# Side-chain recognition in a minibinder for ComEA

The target is the competence protein ComEA from unclassified Gammaproteobacteria.

Target sequence: MQVADNSMSGSDQTAMESAKVNVNKATVKELMKVKGMSAAKARAMVAYRKKHGDFKSLDDMKNVKGFKKMTDEQMKEMQDQLTVE

Starting binder: SSNLTGRERRALKIILNALNLMRIDPEIDIAFAKAYRRAARREGNEADRRKYQSQVRTFKRKLRRVLAQMRRVRRMLA

The predicted pose of the binder on its target:
């Protein structure tokens, strides 16, 4: 007899809760999954780390081309979904 | 034409701020397209130079549309 509810794959929810996007390893496509991260911003992030080396902290994002125009609130929203490690 | 209510003025200021943030992406895209155009020119790659020149025009048009909307909102607030 098969169990009627066999969709108990809880690992997806756990992975989502623990998974932040790593700014030093993520592709442009992976960065674009971050709320507030457009294709243009994602490309600028990758270009920054290629030119200047890995982000040492998320505060380095202030130095990415175009990011100075963002409000603190928009920056924090993106940073809450990101990690350097 | 300063017959806006306080609520309407506040809403327009919110819209203006949102439009100002919409400048970020096309400004980034213009800067990179120009850099790639310069590199293509230095390398003598005319096909790539024309491709990036076309991209500059496209992104500049997008930016101009945002700026035009900002001017319209500013006139409403004046």
């Amino acid at each position: 007899m098969q169990v009627a509810d066999n969709s108990m794959s809880g690992s997806d929810q756990t992975a989502m809760e623990s998974a932040k996007v790593n700014v030093n390893k993520a592709t442009v496509k992976e960065l674009m999954k971050v709320k507030g991260m457009s294709a243009a911003k994602a490309r600028a992030m990758v270009a920054y780390r290629k030119k200047h080396g890995d982000f040492k902290s998320l505060d380095d994002m202030k130095n990415v081309k175009g990011f100075k125009k963002m409000t603190d609130e928009q920056m924090k929203e993106m940073q809450d979904q990101l990690t350097v490690e | 034409s300063s017959n806006l209510t306080g609520r309407e003025r506040r809403a327009l200021k919110i819209i203006l701020n949102a439009l100002n943030l919409m400048r970020i992406d096309p400004e980034i895209d213009i800067a990179f397209a120009k850099a790639y155009r310069r590199a293509a020119r230095r390398e003598g790659n005319e096909a790539d130079r024309r491709k990036y020149q076309s991209q500059v025009r496209t992104f500049k048009r997008k930016l101009r549309r945002v700026l035009a909307q900002m001017r319209r909102v500013r006139r409403m607030l004046a």

All complexes described here are computer models, and every binding outcome is a prediction drawn from them rather than a measurement.

## 1. L21N and D25Q

Evaluating the binder mutations L21N and D25Q suggests far poorer binding than for the starting sequence, which remains the working design. Both lie in the binder's first helix. L21 rests against target Q74, while D25 touches target A40, hydrogen-bonds to S38 and forms a salt bridge with K41. The mutant cannot be placed reliably on the target, plausibly because it gives up both a nonpolar contact and a charge pair.

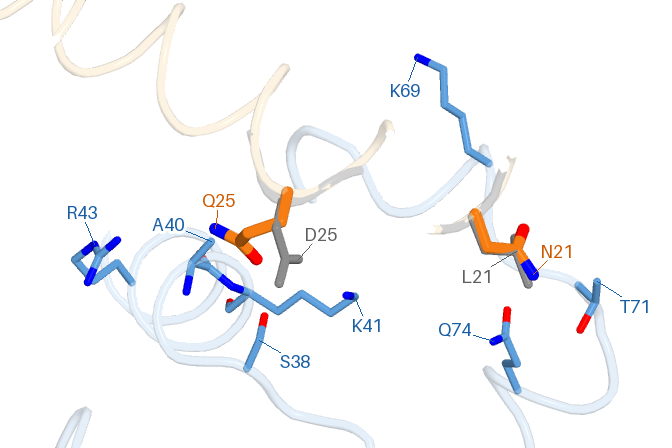
L21N and D25Q overlaid on the earlier pose near target S38, K41 and Q74, with old side chains gray, new ones orange and target residues blue. These views use one predicted model apiece and draw its polar contacts as dashes; only those that persist from model to model count as bonds in the text.

## 2. I24L and I28L

The binder bearing I24L and I28L is predicted to hold the target far less well than the working design. I24 lies against target K69 and M70, and I28 against target A40, K41 and G66. The mutant's position is uncertain. Leucine matches isoleucine in size but branches farther from the backbone, so shape probably matters at one or both sites.

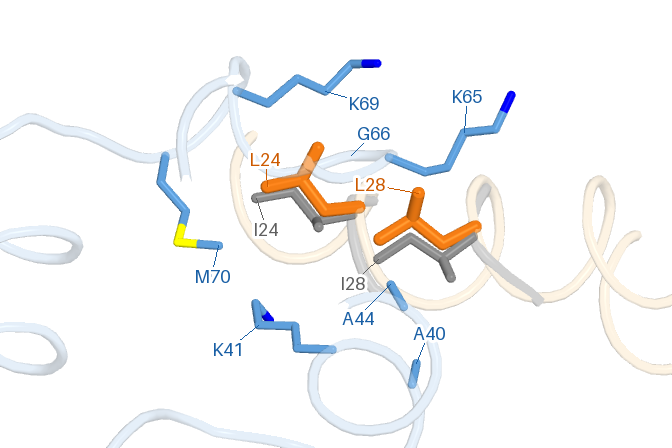
I24L and I28L overlaid on the earlier pose near target A40, K41, G66, K69 and M70.

## 3. L21M and I24M

For L21M with I24M, the prediction is improved binding, and this mutant becomes the working design. Where L21 meets only target Q74, M21 also reaches G36, K41 and M70, and its backbone hydrogen-bonds to K41. M24 keeps target M70 and exchanges K69 for K41 and F67, while binder R23 now leans on K69. Methionine's long, flexible chain may follow this surface more closely, though the two mutations cannot be credited separately.

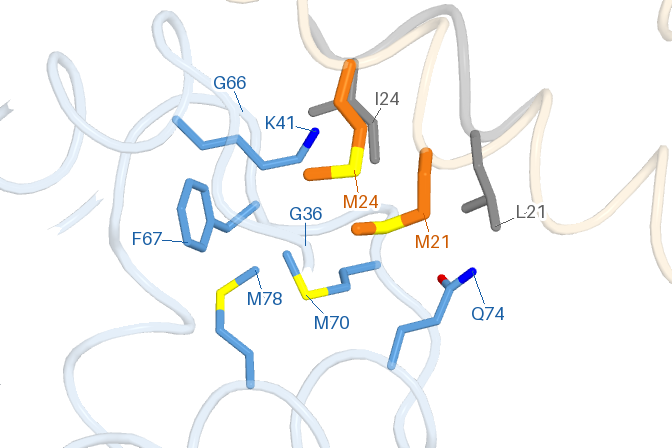
L21M and I24M with target G36, K41, F67, M70 and Q74.

## 4. M22S and M24I

Relative to the working design, M22S and M24I make a far poorer predicted binder. Position 22 has no lasting contact with the target as either residue. I24 trades target F67 for K69, binder M21 loses its hold on target K41, and binder R23 leaves target K69. Serine favors helices less than methionine does, so an indirect effect is possible.

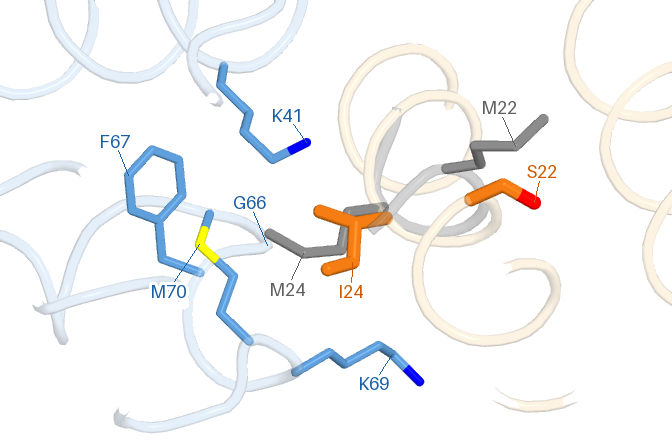
M22S and M24I with target K41, F67, K69 and M70.

## 5. M24I and L67Q

Modeling M24I with L67Q suggests poorer binding. Binder position 67, in the second helix, makes no persistent target contact before or after. I24 gives up target K41 and F67 and meets K69 and M70. Binder M21 again loses target K41, although it picks up T71, and the contact between binder R23 and target K69 disappears. These losses may explain the decline, but neither mutation is tested alone.

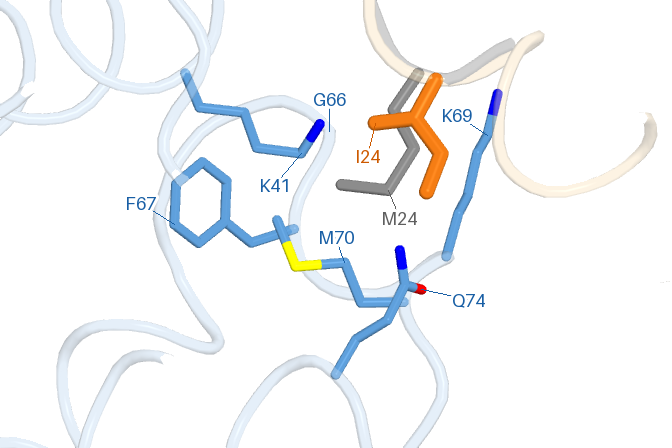
M24I with target K41, F67, K69 and M70.

## 6. N17Q and R23W

The binder bearing N17Q and R23W is expected to grip the target far more weakly than the working design. In the first helix, N17 makes a backbone hydrogen bond with target Q74, which Q17 does not sustain. W23 still touches target K69 and removes arginine's positive charge from beside that lysine, but binder M24 loses target F67. Any electrostatic relief seems to be outweighed.

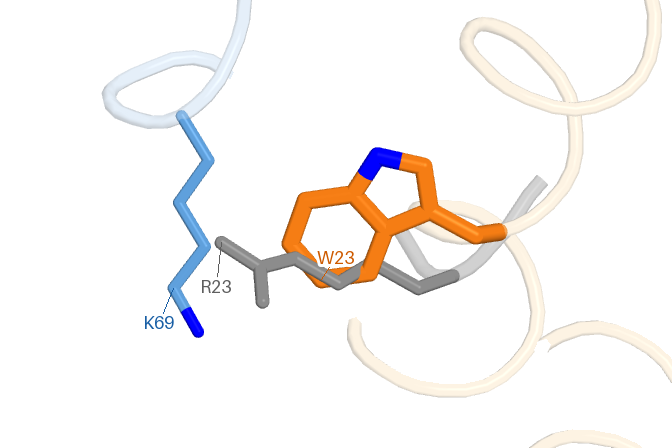
R23W beside target K69.

## 7. R23H and M24I

For R23H with M24I, the prediction is improved binding, and both mutations enter the working design. H23 only grazes target K69, and its smaller, mostly neutral side chain probably eases the repulsion that arginine brings. I24 loses target F67 but contacts K41, G66, K69 and M70. Binder N20 gains a hydrogen bond to target Q74, while binder I28 leaves target G66. Since M24I also appears in two mutants with poorer predictions, its effect must be read together with its partner mutation.

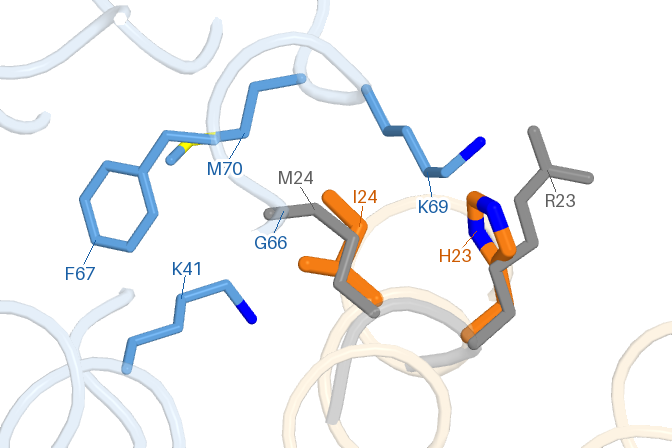
R23H and M24I with target K41, G66, K69 and M70.

## 8. D25N and E27R

Relative to the working design, D25N and E27R yield a far poorer predicted binder. D25 pairs with target K41, and E27, on the same helix, with target K69. Asparagine neutralizes one charge and arginine reverses the other, a likely reason that no dependable binding geometry emerges.

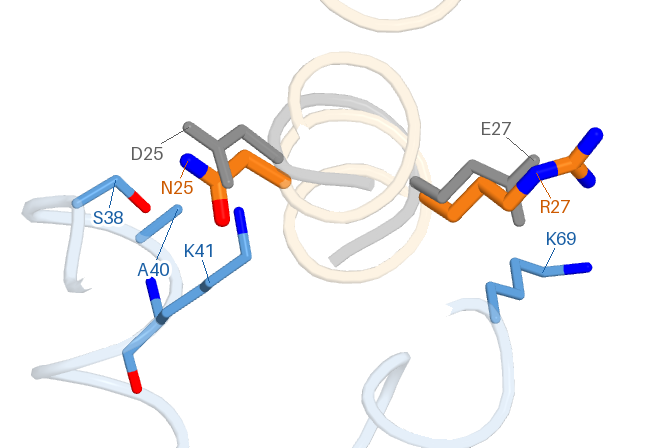
D25N and E27R overlaid on the earlier pose near target S38, K41 and K69.

## 9. I24A and D25P

Evaluating I24A and D25P suggests far poorer binding, with the mutant's placement unresolved. Alanine removes most of the side chain lying against target K41, G66, K69 and M70. Proline cannot reproduce the polar bonds of D25 to target S38 and K41, and may also kink the helix.

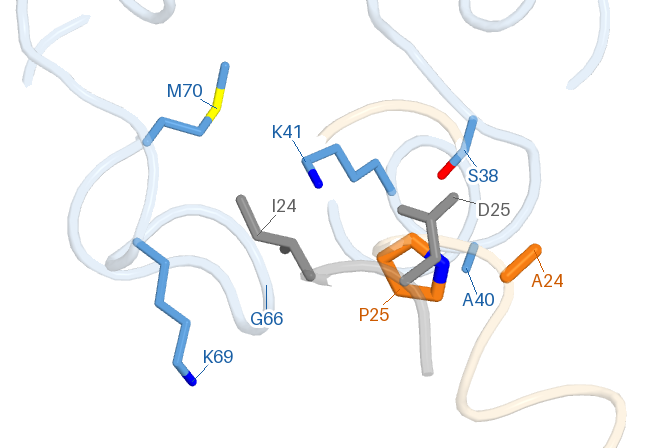
I24A and D25P with target S38, K41, G66, K69 and M70.

## 10. N17Q and E27R

The binder bearing N17Q and E27R is predicted to attach far less well than the working design, and has no trustworthy docked position. N17 now engages target Q74 through both backbone and side-chain hydrogen bonds, which a longer glutamine may disturb. E27R again puts a positive charge where a carboxylate pairs with target K69.

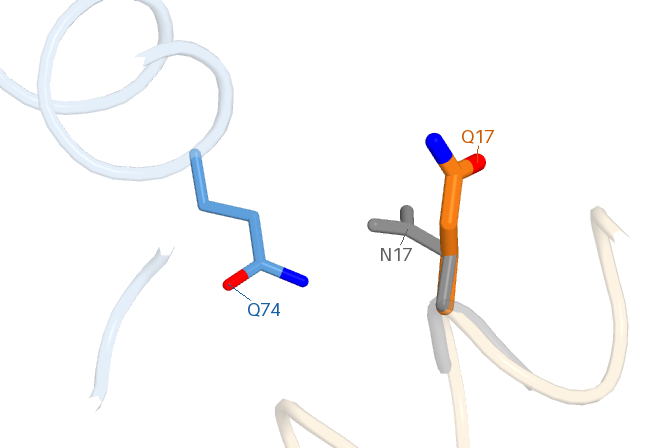
N17Q overlaid on the earlier pose beside target Q74.

## 11. D29E and F32L

For D29E with F32L, both in the first helix, the prediction is greatly weakened binding. E29 preserves the salt bridge to target R43 and adds contact with A40. F32 covers target A44, A47 and K65, whereas L32 meets R43 and A44. Binder I28 gains target G66 and F67, but binder N17 and N20 lose their hydrogen bonds to target Q74. Changes so far along the helix suggest that the binder settles differently.

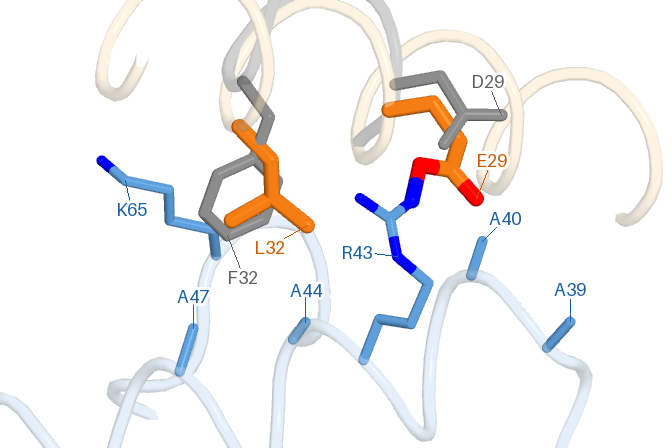
D29E and F32L with target A40, R43, A44, A47 and K65.

## 12. N17S and E43A

Relative to the working design, N17S and E43A give a roughly equivalent predicted binder, and neither is carried forward. S17 retains both kinds of hydrogen bond to target Q74, suggesting that a short polar residue suffices. Binder position 43 forms no regular target contact in either version. Binder N20 adds a hydrogen bond to the backbone of target K69, and binder H23 settles against that lysine, without evident benefit.

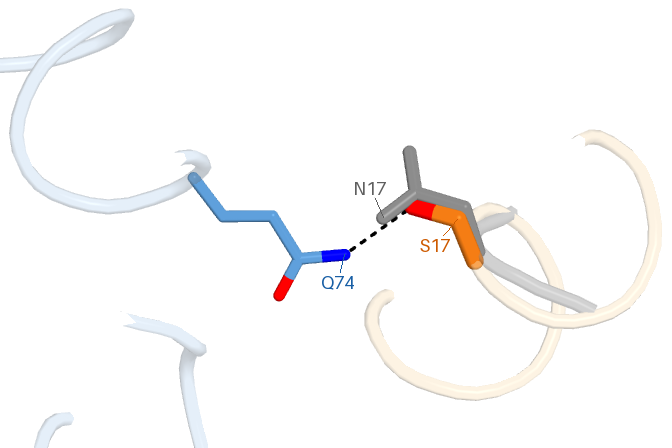
N17S beside target Q74.

## 13. M21L and F32L

Modeling M21L and F32L suggests far poorer binding. L21 keeps only target Q74, losing G36, M70 and both interactions with K41. L32 abandons target A44, A47 and K65 for R43. Binder I28 gains target G66, but binder I24 loses target K41, and hydrogen bonding to Q74 from binder N17 and N20 thins. Leucine appears to lack both methionine's reach and phenylalanine's broad face.

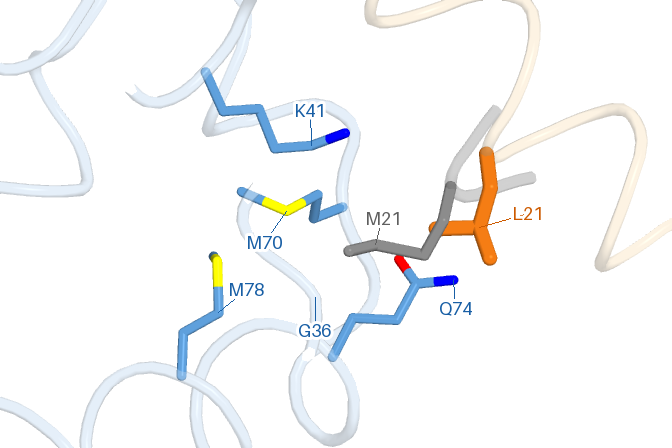
M21L with target G36, K41, M70 and Q74.

## 14. M21D and D25M

The binder bearing M21D and D25M is expected to bind far more weakly than the working design, and the model cannot seat it with certainty. The exchange preserves composition but moves the carboxylate away from its pairing with target S38 and K41 to the site beside G36 and M70. Each side chain probably lands where the other's chemistry is favored.

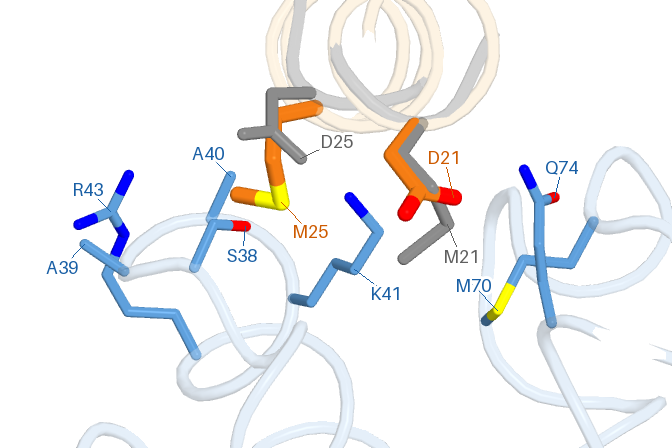
M21D and D25M overlaid on the earlier pose near target S38, K41, M70 and Q74.

## 15. D25N and D29G

For D25N with D29G, the prediction is greatly weakened binding and an ill-defined complex. The mutations remove the charges that pair with target K41 and R43. Asparagine can still form hydrogen bonds but not a salt bridge, and glycine may loosen the helix.

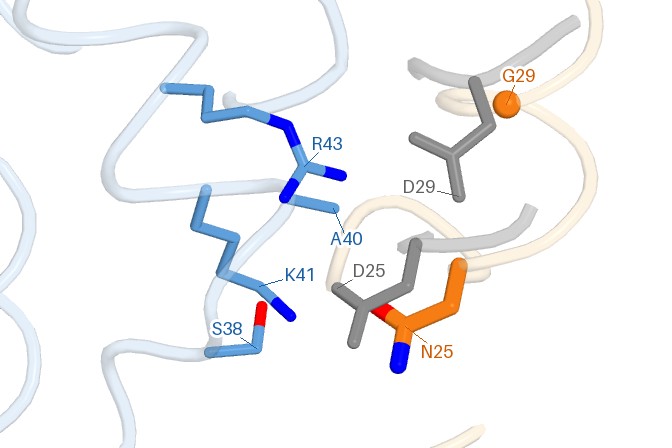
D25N and D29G overlaid on the earlier pose near target S38, K41 and R43.

## 16. E27H and F32G

Relative to the working design, E27H and F32G make a far poorer predicted binder, with no convincing orientation. Histidine lacks the negative charge that attracts target K69, and glycine removes the entire ring covering target A44, A47 and K65. Either loss could contribute.

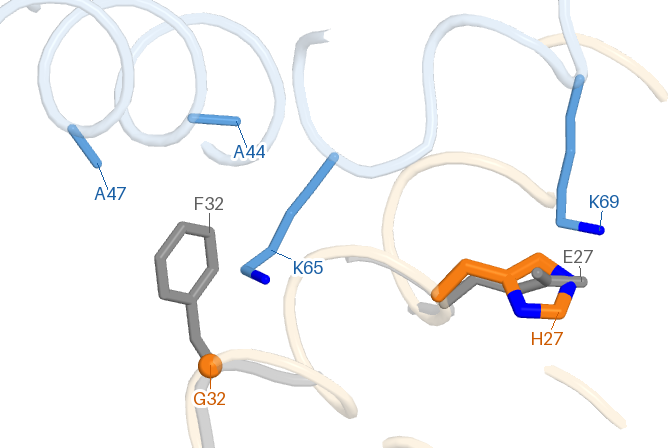
E27H and F32G overlaid on the earlier pose near target A44, A47, K65 and K69.

## 17. N20D and E27D

Evaluating N20D and E27D suggests far poorer binding, and the mutant's position is doubtful. Aspartate at 20 lacks the hydrogen-bond donor of the asparagine that meets target Q74. At 27 it keeps the charge but may be too short for target K69. Extra negative charge evidently does not guarantee a better prediction against this basic surface.

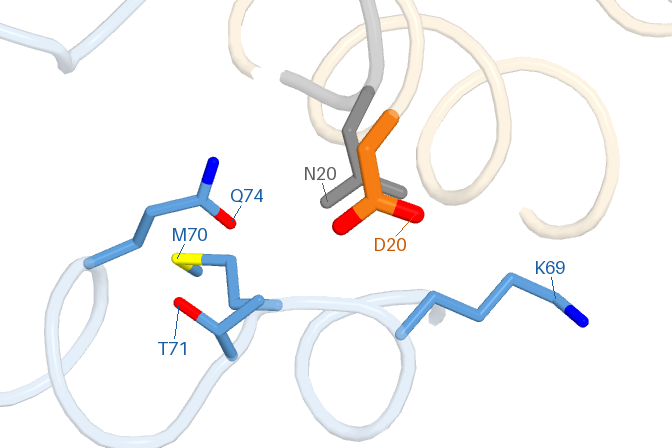
N20D overlaid on the earlier pose near target K69 and Q74.

## 18. D29F and F32R

The binder bearing D29F and F32R is predicted to adhere far less well than the working design, and cannot be positioned securely. F29 cannot form the salt bridge to target R43. R32 brings a positive charge to the patch around target A44 and A47, where nearby R43 and K65 may repel it.

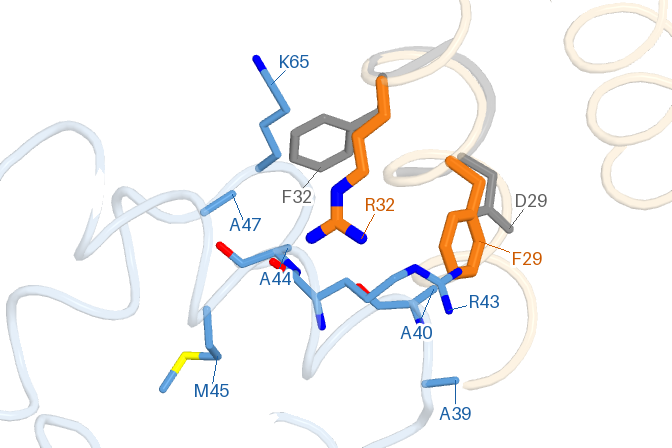
D29F and F32R overlaid on the earlier pose near target R43, A44, A47 and K65.

## 19. M21D and F32Y

For M21D with F32Y, the prediction is greatly weakened binding. D21 hydrogen-bonds to target Q74 but forfeits G36, K41 and M70, and binder N17 and N20 lose their own bonds to Q74. Y32 keeps target A44 and A47 but not K65. The larger loss of contact is at 21, although tyrosine's share of the outcome is unknown.

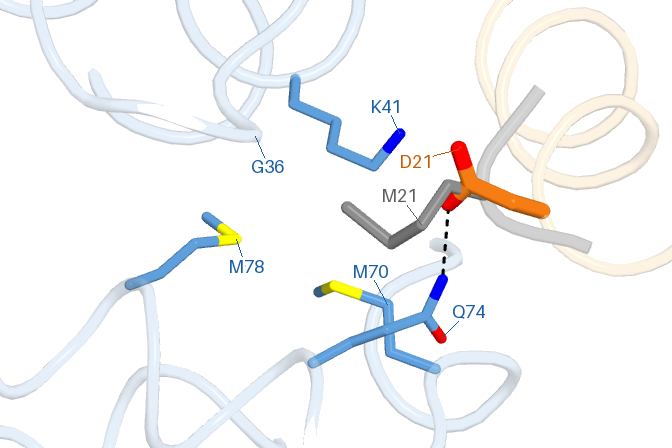
M21D with target G36, K41, M70 and Q74.

## The final design

Mutant 7 is the best overall, with a confidently modeled interface and far better predicted binding than the starting binder. Because position 24 returns to isoleucine, it differs from the start only by L21M and R23H.

Final binder: SSNLTGRERRALKIILNALNMMHIDPEIDIAFAKAYRRAARREGNEADRRKYQSQVRTFKRKLRRVLAQMRRVRRMLA

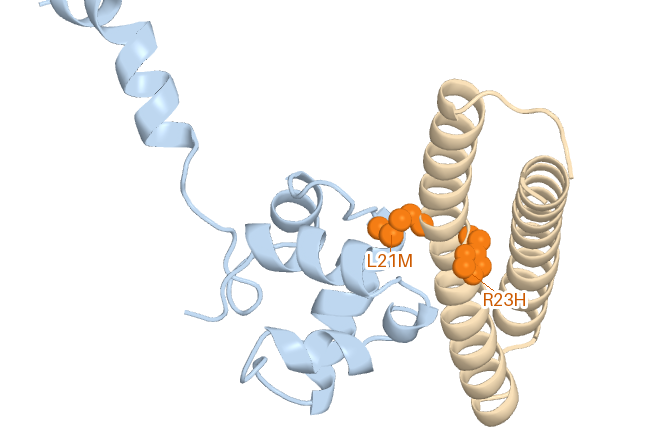
The final complex, with the target pale blue, the binder pale orange and side chains that differ from the start as orange spheres.

## What the target favors

The predictions favor a binder whose first helix carries the interface between positions 17 and 32. Its nonpolar core is a flexible M21 reaching target G36, K41, M70 and Q74, isoleucine or methionine at 24 against target K41 and M70, and I28 over target A40, K41 and A44. Binder A31 meets target K65, and the ring of F32 covers target A44, A47 and K65.

Around this core, the models favor acidic D25, E27 and D29, paired with target K41, K69 and R43 respectively. Target Q74 is best served by binder N20 and a short polar residue at 17, either asparagine or serine. At binder position 23, beside target K69, the preferred design has histidine rather than arginine.

The predictions argue against removing or reversing those acidic charges, placing short polar residues at 21, using glutamine at 17, replacing the ring at 32, or introducing proline or glycine into this stretch. Even conservative exchanges, such as isoleucine to leucine or glutamate to aspartate, call for caution. Every mutant changes two residues, so these preferences are firmer as a pattern than at any single position.